User: The target is the plasmid mobilization relaxosome protein MobC, from Oscillospiraceae.

Target sequence: MSRNIVRHLRFSKSEYEAVSRKASYLKMPKGRFIRKIAVQGNMKRYDLYELRKITRAFNYCGDSLGQIRKIAETEKSEYLPEIENLQDRFLNISKSFEKEIKKLRPNVLL

Starting minibinder: MQEEELEEIKEILEKLNEQGERLERSLRDEGDISLIDFIAQVEDAAAAVQALVNLLARRVKRLREQEAANN

Predicted starting complex, target first:
Amino acid sequence: MSRNIVRHLRFSKSEYEAVSRKASYLKMPKGRFIRKIAVQGNMKRYDLYELRKITRAFNYCGDSLGQIRKIAETEKSEYLPEIENLQDRFLNISKSFEKEIKKLRPNVLL
Amino acid sequence: MQEEELEEIKEILEKLNEQGERLERSLRDEGDISLIDFIAQVEDAAAAVQALVNLLARRVKRLREQEAANN
Repeated sequence: MSRNIVRHLRFSKSEYEAVSRKASYLKMPKGRFIRKIAVQGNMKRYDLYELRKITRAFNYCGDSLGQIRKIAETEKSEYLPEIENLQDRFLNISKSFEKEIKKLRPNVLL
Repeated sequence: MQEEELEEIKEILEKLNEQGERLERSLRDEGDISLIDFIAQVEDAAAAVQALVNLLARRVKRLREQEAANN
């Protein structure tokens, strides 16, 4: 048994509640959960908050490009085909990003 | 001025095309890019889309005011 090093950590109430919810969701003791994330986790694979920010930004871009498309159609703008191509491009990027996220994260949802 | 608006729209569209191409390449290369770098690229694209939304919102407001004045 090689776990003989003890360290004390202080958490805010909100930090401790978040750790507790995530550990409970995974049916894992808090100590094991904290060690697993600190040892095996990396910023590329585990920052759920940042990944959610990206998803929200893509959704905002998609909605905004849809509004832009309506304006271009109404005005019969010469840029309508380019706007349509951008809309398709960003939709495909969003889909591809979701696929890559599934590859980069363990099959344990957070 | 309409000419200035059209030039600004064109510049933003060109920037968005370049940013989209970079994002597509990053994803095609199977994640050699760090997630932090990818987040920064997406945030840059979102900022450009926001700029376009703001520009077109001003244009829509102007057109609605002109339509109201004609009626």

Expert: All structures and binding outcomes here are computed rather than measured.

User: Is binding to the target preserved in the binder's Leu27Lys variant?

Expert: No, it's predicted to be reduced. Position 27 lies in the binder's first helix, but neither version has a reliable placement on the target, so contacts can't explain the drop. The starting design remains the reference, the best design so far, on which each trial builds.

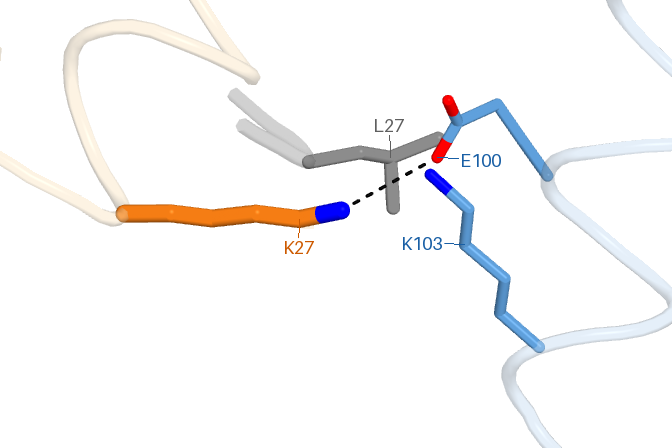
Leu27Lys, with the old binder laid onto the new pose, shows the old side chain in gray, the new one in orange and target Glu100 and Lys103 in blue. Dashes in these pictures mark polar contacts in a single prediction; the discussion ignores those that don't recur across predictions.

User: How does Leu27Met change affinity for the target?

Expert: It probably lowers it, according to the prediction. Methionine keeps the position hydrophobic, but the binding mode is still uncertain and offers no explanation. Leu27 stays.

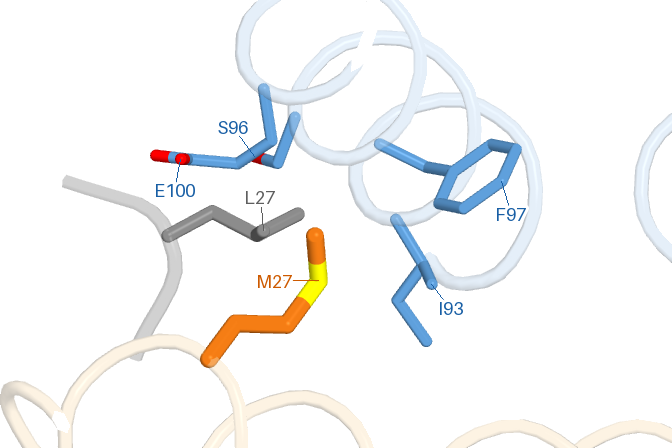
Leu27Met is shown with target Ile93, Ser96, Phe97 and Glu100.

User: Is Lys10Arg/Val53Leu/Leu56Val predicted to improve on the reference?

Expert: Yes, by a large margin, and the binder now takes a well-defined pose. Arg10, in its first helix, forms a salt bridge with target Glu78. In its second helix, Leu53 rests against target Gln67 and Ile68, and Val56 against target Ile71 and Tyr79. A charge pair and a better hydrophobic fit could both help, though their contributions can't be separated. This becomes the reference.

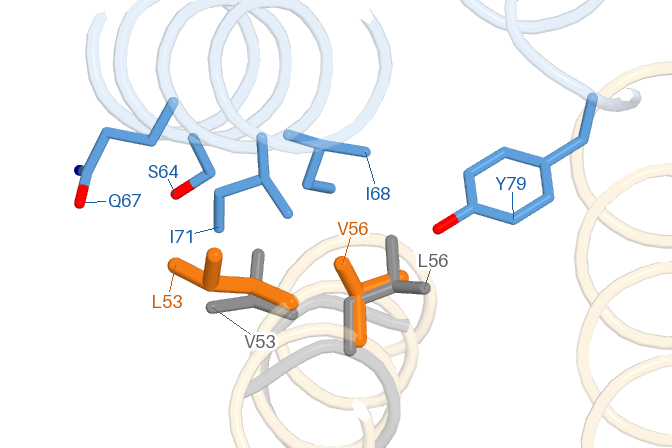
Val53Leu and Leu56Val are shown with target Ser64, Gln67, Ile68, Ile71 and Tyr79, the old binder laid onto the new pose.

User: Is binding preserved with Arg64Leu?

Expert: No, predicted binding is sharply reduced. Arg64, late in the binder's second helix, makes a salt bridge with target Glu75. Leucine can't pair with that charge, and the variant has no dependable pose, which suggests that the bridge helps position this design. Arg64 is kept.

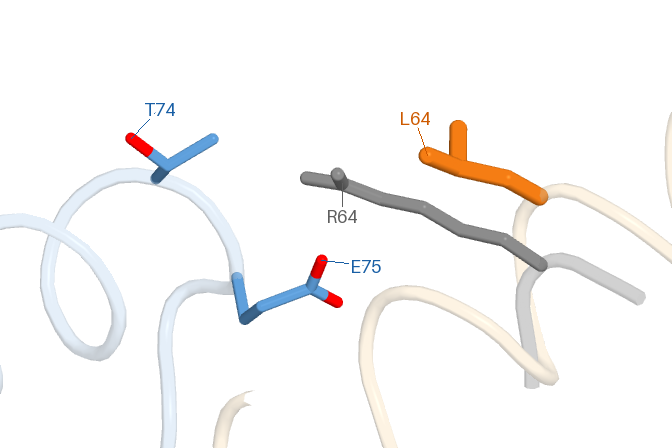
Arg64Leu is shown with target Thr74 and Glu75.

User: What does Asp37Glu do to affinity?

Expert: It's expected to lower it. Asp37, in the binder's second helix, only grazes target Arg21, and the longer glutamate finds no lasting partner. Binder Asn17 gains a hydrogen bond to target Glu82, so the contacts don't clearly account for the decline. The reference is unchanged.

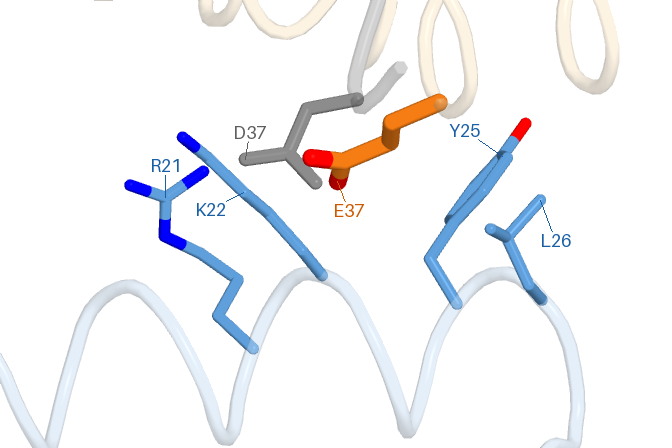
Asp37Glu appears with target Arg21, Lys22, Tyr25 and Leu26.

User: Is Gly20Ala predicted to be an improvement on the reference?

Expert: Yes, an improvement. Gly20, in the binder's first helix, lightly brushes target Arg89, Phe90 and Ile93, whereas alanine sits firmly against Arg89 and Phe90. Its methyl group plausibly fills a small gap, and alanine also favors a helix more than glycine does. A backbone hydrogen bond between binder Asn17 and target Arg89 is lost, but Ala20 is carried forward.

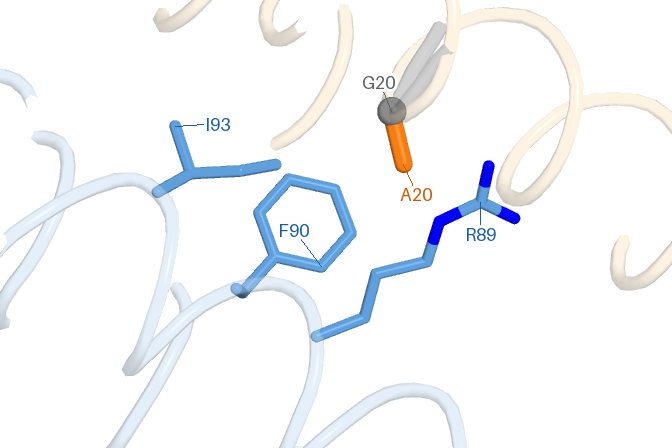
Gly20Ala is shown with target Arg89, Phe90 and Ile93.

User: Does the Phe38Leu variant preserve binding?

Expert: No, modelled binding is much weaker. Phe38, in the binder's second helix, lies against target Ile54, Phe58 and Phe97, while leucine reaches only Phe97. Elsewhere, binder Leu35 trades target Phe97 for Leu51, binder Leu6 loses target Tyr79, and binder Asn17 gains a hydrogen bond to target Glu82. The aromatic ring seems necessary to span this hydrophobic patch, and Phe38 stays.

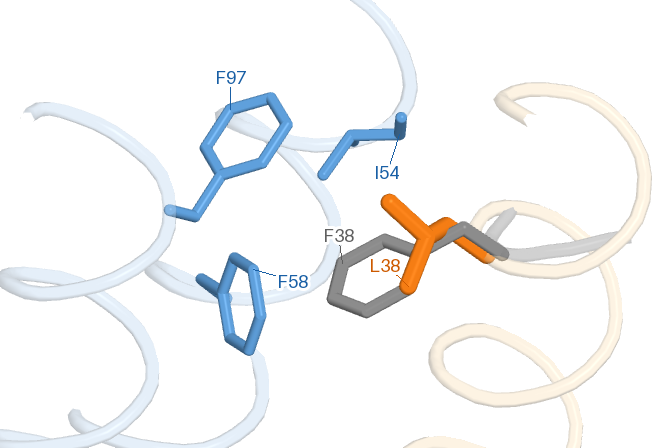
Phe38Leu is shown with target Ile54, Phe58 and Phe97.

User: How does Asn17His/Leu52Ala/Leu63Phe change affinity?

Expert: It's predicted to lower it greatly, and the pose becomes uncertain. In the reference, first-helix Asn17 touches target Leu86 and hydrogen-bonds to target Arg89. On the binder's second helix, Leu52 meets target Ile68 and Leu63 skims target Glu75. Losing the hydrogen bond or the Leu52 packing could matter, but no single substitution can be blamed. None is kept.

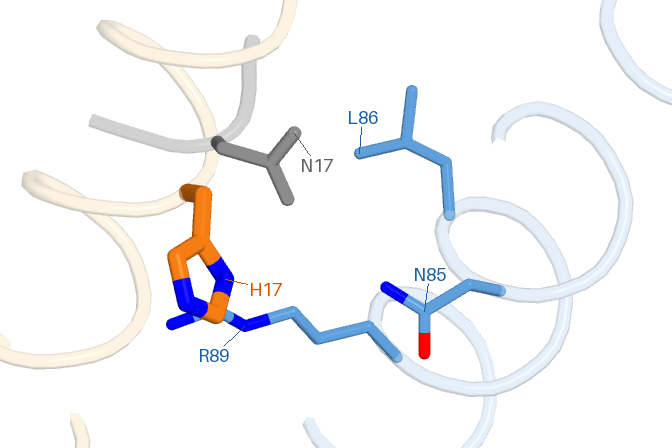
Asn17His is shown with target Asn85, Leu86 and Arg89, the variant laid onto the earlier design's pose.

User: Is Glu7Lys expected to do better than the reference?

Expert: No, the predictions are roughly equal. Neither residue at this position in the binder's first helix keeps a contact with the target, which probably explains why reversing the charge matters so little. The reference retains Glu7.

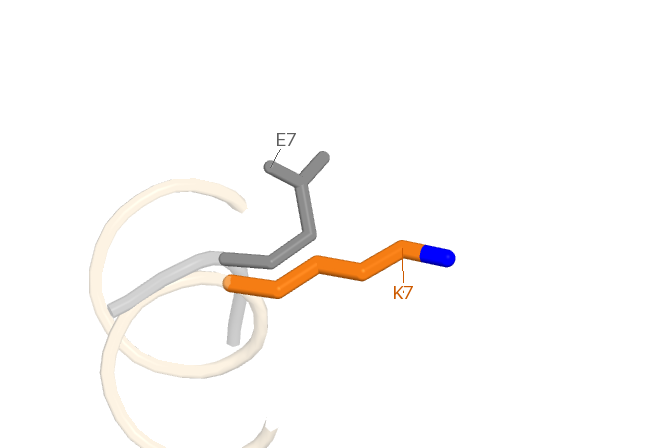
Glu7Lys is shown with no target residue close enough to draw.

User: Is binding preserved in the Ala20Trp variant?

Expert: No, it's predicted to fall steeply. Tryptophan keeps alanine's contacts with target Arg89 and Phe90, adds target Leu65, Leu86 and Ile93, and hydrogen-bonds to the Leu86 backbone. However, the pose shifts, and binder Leu6, Glu24 and Ala45 lose their packing against target Tyr79, Arg89 and Phe90, respectively. The bulky ring apparently gains local contacts at the expense of the wider fit. Ala20 stays.

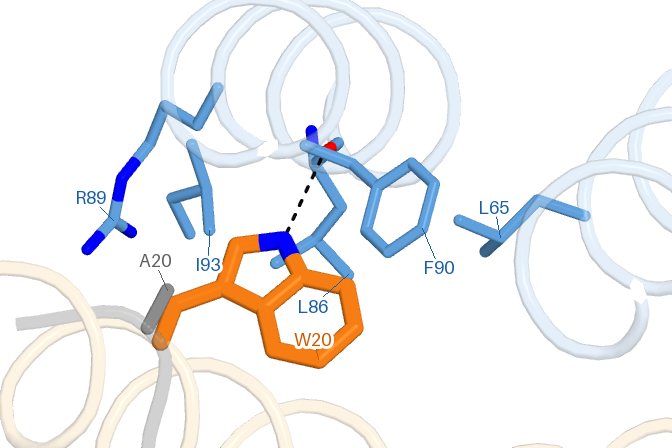
Ala20Trp appears with target Leu65, Leu86, Arg89, Phe90 and Ile93.

User: How does Ile9Val/Asn17Ser/Leu27Tyr affect affinity?

Expert: Computed affinity drops a long way, and the variant can't be placed reliably. All three positions lie in the binder's first helix, where Ile9 meets target Tyr79, Asn17 engages target Leu86 and Arg89, and Leu27 lies against target Ile93, Ser96 and Phe97. The shorter side chains may fall out of reach, or tyrosine may crowd its site, but the trial doesn't distinguish these possibilities. The reference stands.

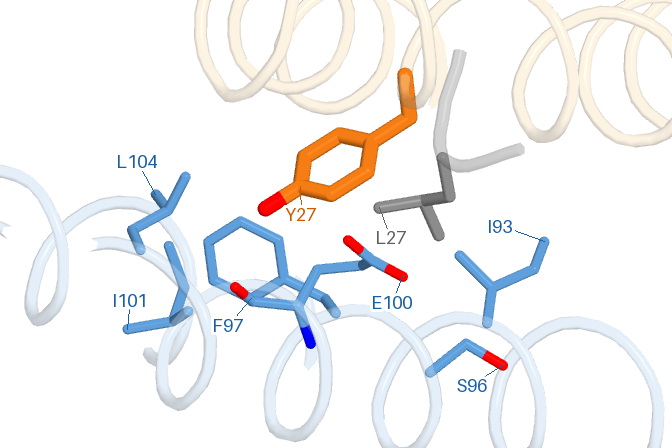
Leu27Tyr is shown with target Ile93, Ser96, Phe97, Glu100, Ile101 and Leu104, the variant laid onto the earlier design's pose.

User: Is Ala20Val predicted to be an improvement?

Expert: No, a step backward. Valine still contacts target Arg89 and Phe90. Binder Val49 gains target Cys61 and Phe90, and binder Val60 gains target Ile71, but binder Glu24 and Leu27 lose packing against target Arg89 and Ser96, respectively. With glycine and tryptophan also behind alanine, the site seems to suit a methyl group and little more. Ala20 is retained.

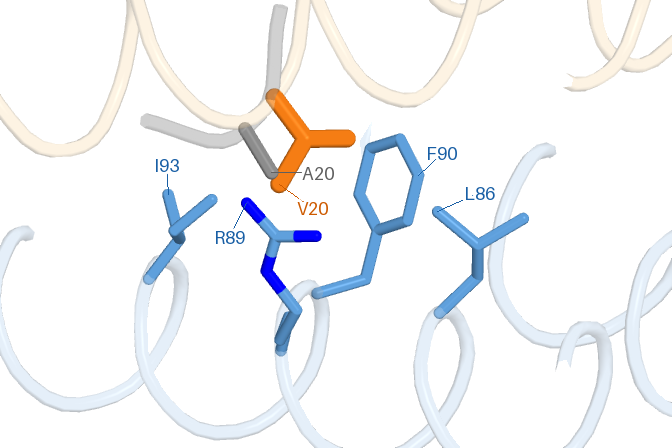
Ala20Val is shown with target Leu86, Arg89, Phe90 and Ile93.

User: Does Asn17Met/Glu21Leu/Ala46Val preserve binding?

Expert: No, predicted binding is far weaker, with no trustworthy pose. In the reference's first helix, Asn17 hydrogen-bonds to target Arg89 and Glu21 just reaches it, while second-helix Ala46 grazes target Ala57, Tyr60 and Cys61. Removing polar groups beside the arginine could hurt, as could extra bulk at position 46, but neither effect is isolated. The substitutions are dropped.

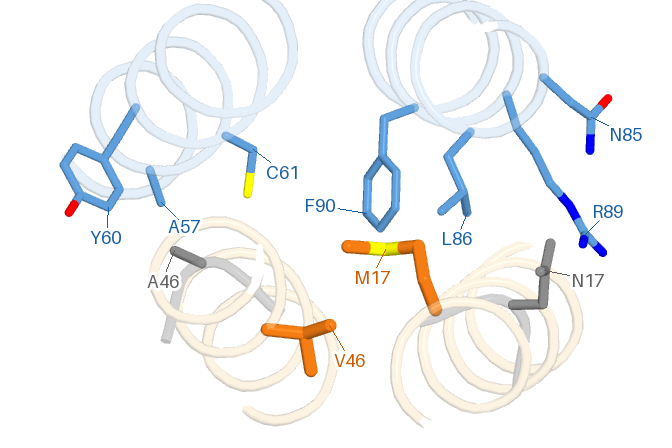
Asn17Met and Ala46Val are shown with target Ala57, Tyr60, Cys61, Leu86 and Arg89, the variant laid onto the earlier design's pose.

User: How does Ile39Ala change affinity?

Expert: It probably raises it, going by the prediction. Ile39, in the binder's second helix, presses against target Glu50, Lys53 and Ile54. Alanine keeps only Ile54, while binder Leu35 gains target Leu51 and binder Ile36 gains target Glu50. Trimming a bulky hydrophobic group beside charged residues may let this end of the helix settle better. The variant becomes the reference.

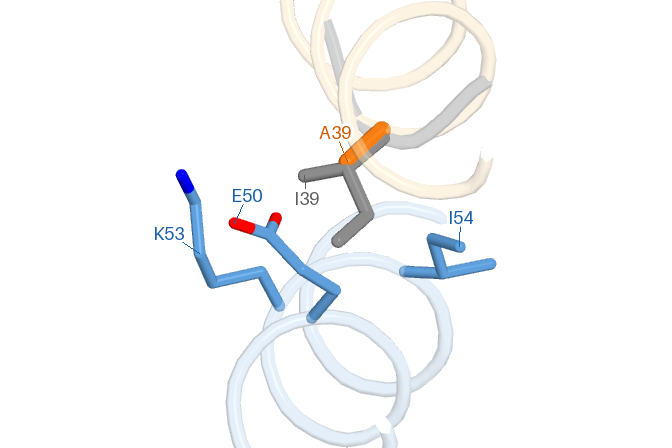
Ile39Ala is shown with target Glu50, Lys53 and Ile54, the old binder laid onto the new pose.

User: Is Val49Thr predicted to improve on that reference?

Expert: No, it's roughly equal. Val49, in the binder's second helix, contacts target Ser64 and Leu65, and threonine contacts target Cys61 and Leu65. Their similar branched shapes may be why the hydroxyl is tolerated. Val49 stays.

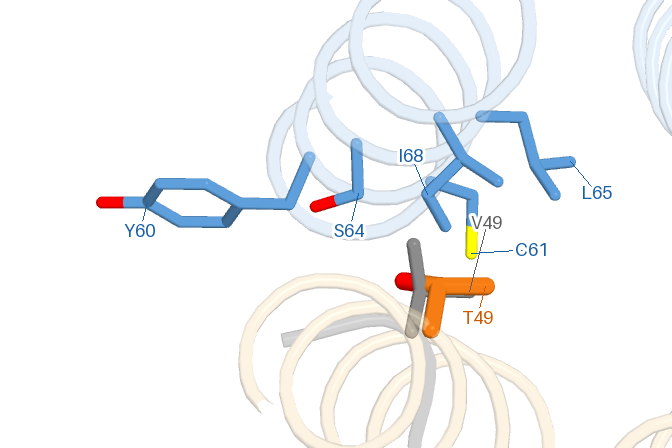
Val49Thr appears with target Tyr60, Cys61, Ser64, Leu65 and Ile68.

User: Is binding preserved with Ile9Pro/Asp37Lys/Leu53Ile?

Expert: No, it's predicted to be greatly reduced. Binder position 9 still touches target Tyr79, position 37 still has no stable partner, and position 53 exchanges target Gln67 for Ser64 while keeping Ile68. Binder Leu6 and Val56 both lose target Tyr79, and binder Val49 loses target Ser64. Proline may distort the first helix, although the other substitutions could contribute. None is carried forward.

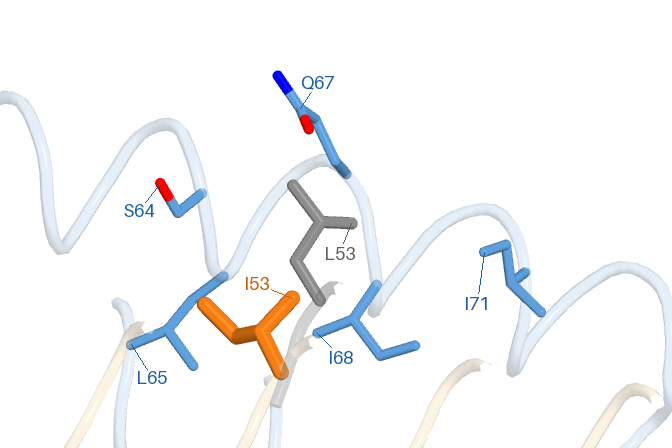
Leu53Ile is shown with target Ser64, Leu65, Gln67, Ile68 and Ile71.

User: What does Phe38Tyr do to affinity?

Expert: It probably leaves predicted affinity unchanged. Like phenylalanine, tyrosine covers target Ile54, Phe58 and Phe97. Together with the leucine result, this suggests that the ring matters and the hydroxyl adds little. The reference keeps Phe38.

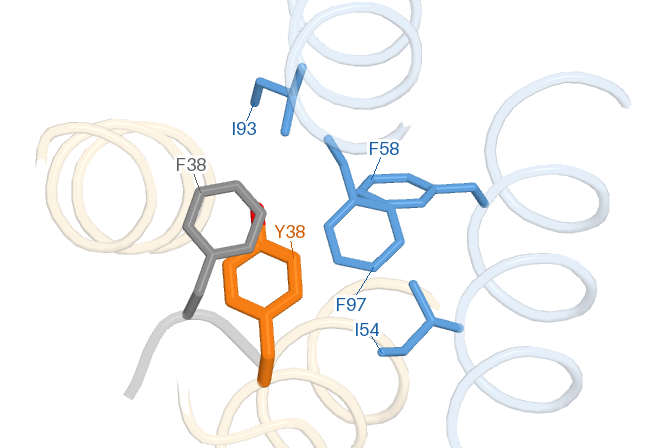
Phe38Tyr is shown with target Ile54, Phe58, Ile93 and Phe97.

User: Which design comes out best overall?

Expert: The one carrying Lys10Arg/Gly20Ala/Ile39Ala/Val53Leu/Leu56Val. It's predicted to bind far better than the start, with a confidently modelled interface.

Final sequence: MQEEELEEIREILEKLNEQAERLERSLRDEGDISLIDFAAQVEDAAAAVQALLNLVARRVKRLREQEAANN

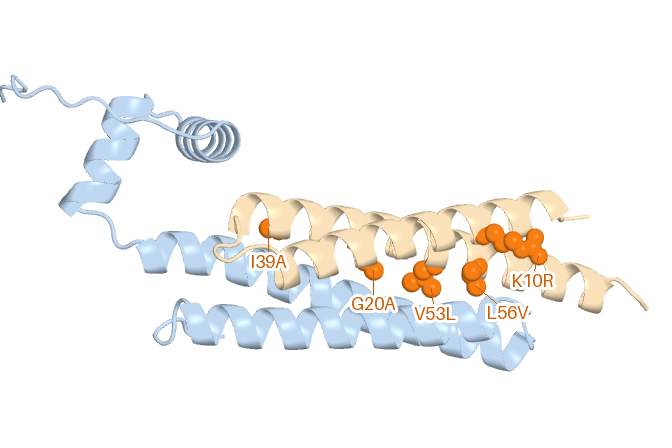
The whole final complex shows the target in pale blue and the binder in pale orange, with side chains that differ from the start as orange spheres.

User: What does this target want from a binder?

Expert: The predictions favor two helices presenting a long hydrophobic face. Binder position 38 does best with an aromatic ring against target Ile54, Phe58 and Phe97, the last of which also meets binder Leu27 and Leu35. Further along, aliphatic binder residues Leu52, Leu53 and Val56 cover target Ile68 and Ile71, while binder Leu6, Ile9 and Val56 gather around target Tyr79. Alanine is favored at binder position 20, facing target Arg89 and Phe90, and at 39, facing target Ile54.

Polar contacts accompany this packing: binder Arg10 pairs with target Glu78, and binder Asn17 and Glu24 engage target Arg89. Arginine is also favored over leucine at binder position 64, although its salt bridge isn't among the final design's contacts.

The predictions argue against side chains larger than alanine at binder position 20, leucine at 38, glutamate at 37 and, with less structural support, lysine or methionine at 27. Replacing binder Asn17 or putting proline in the first helix also looks risky, though both appear only alongside other substitutions.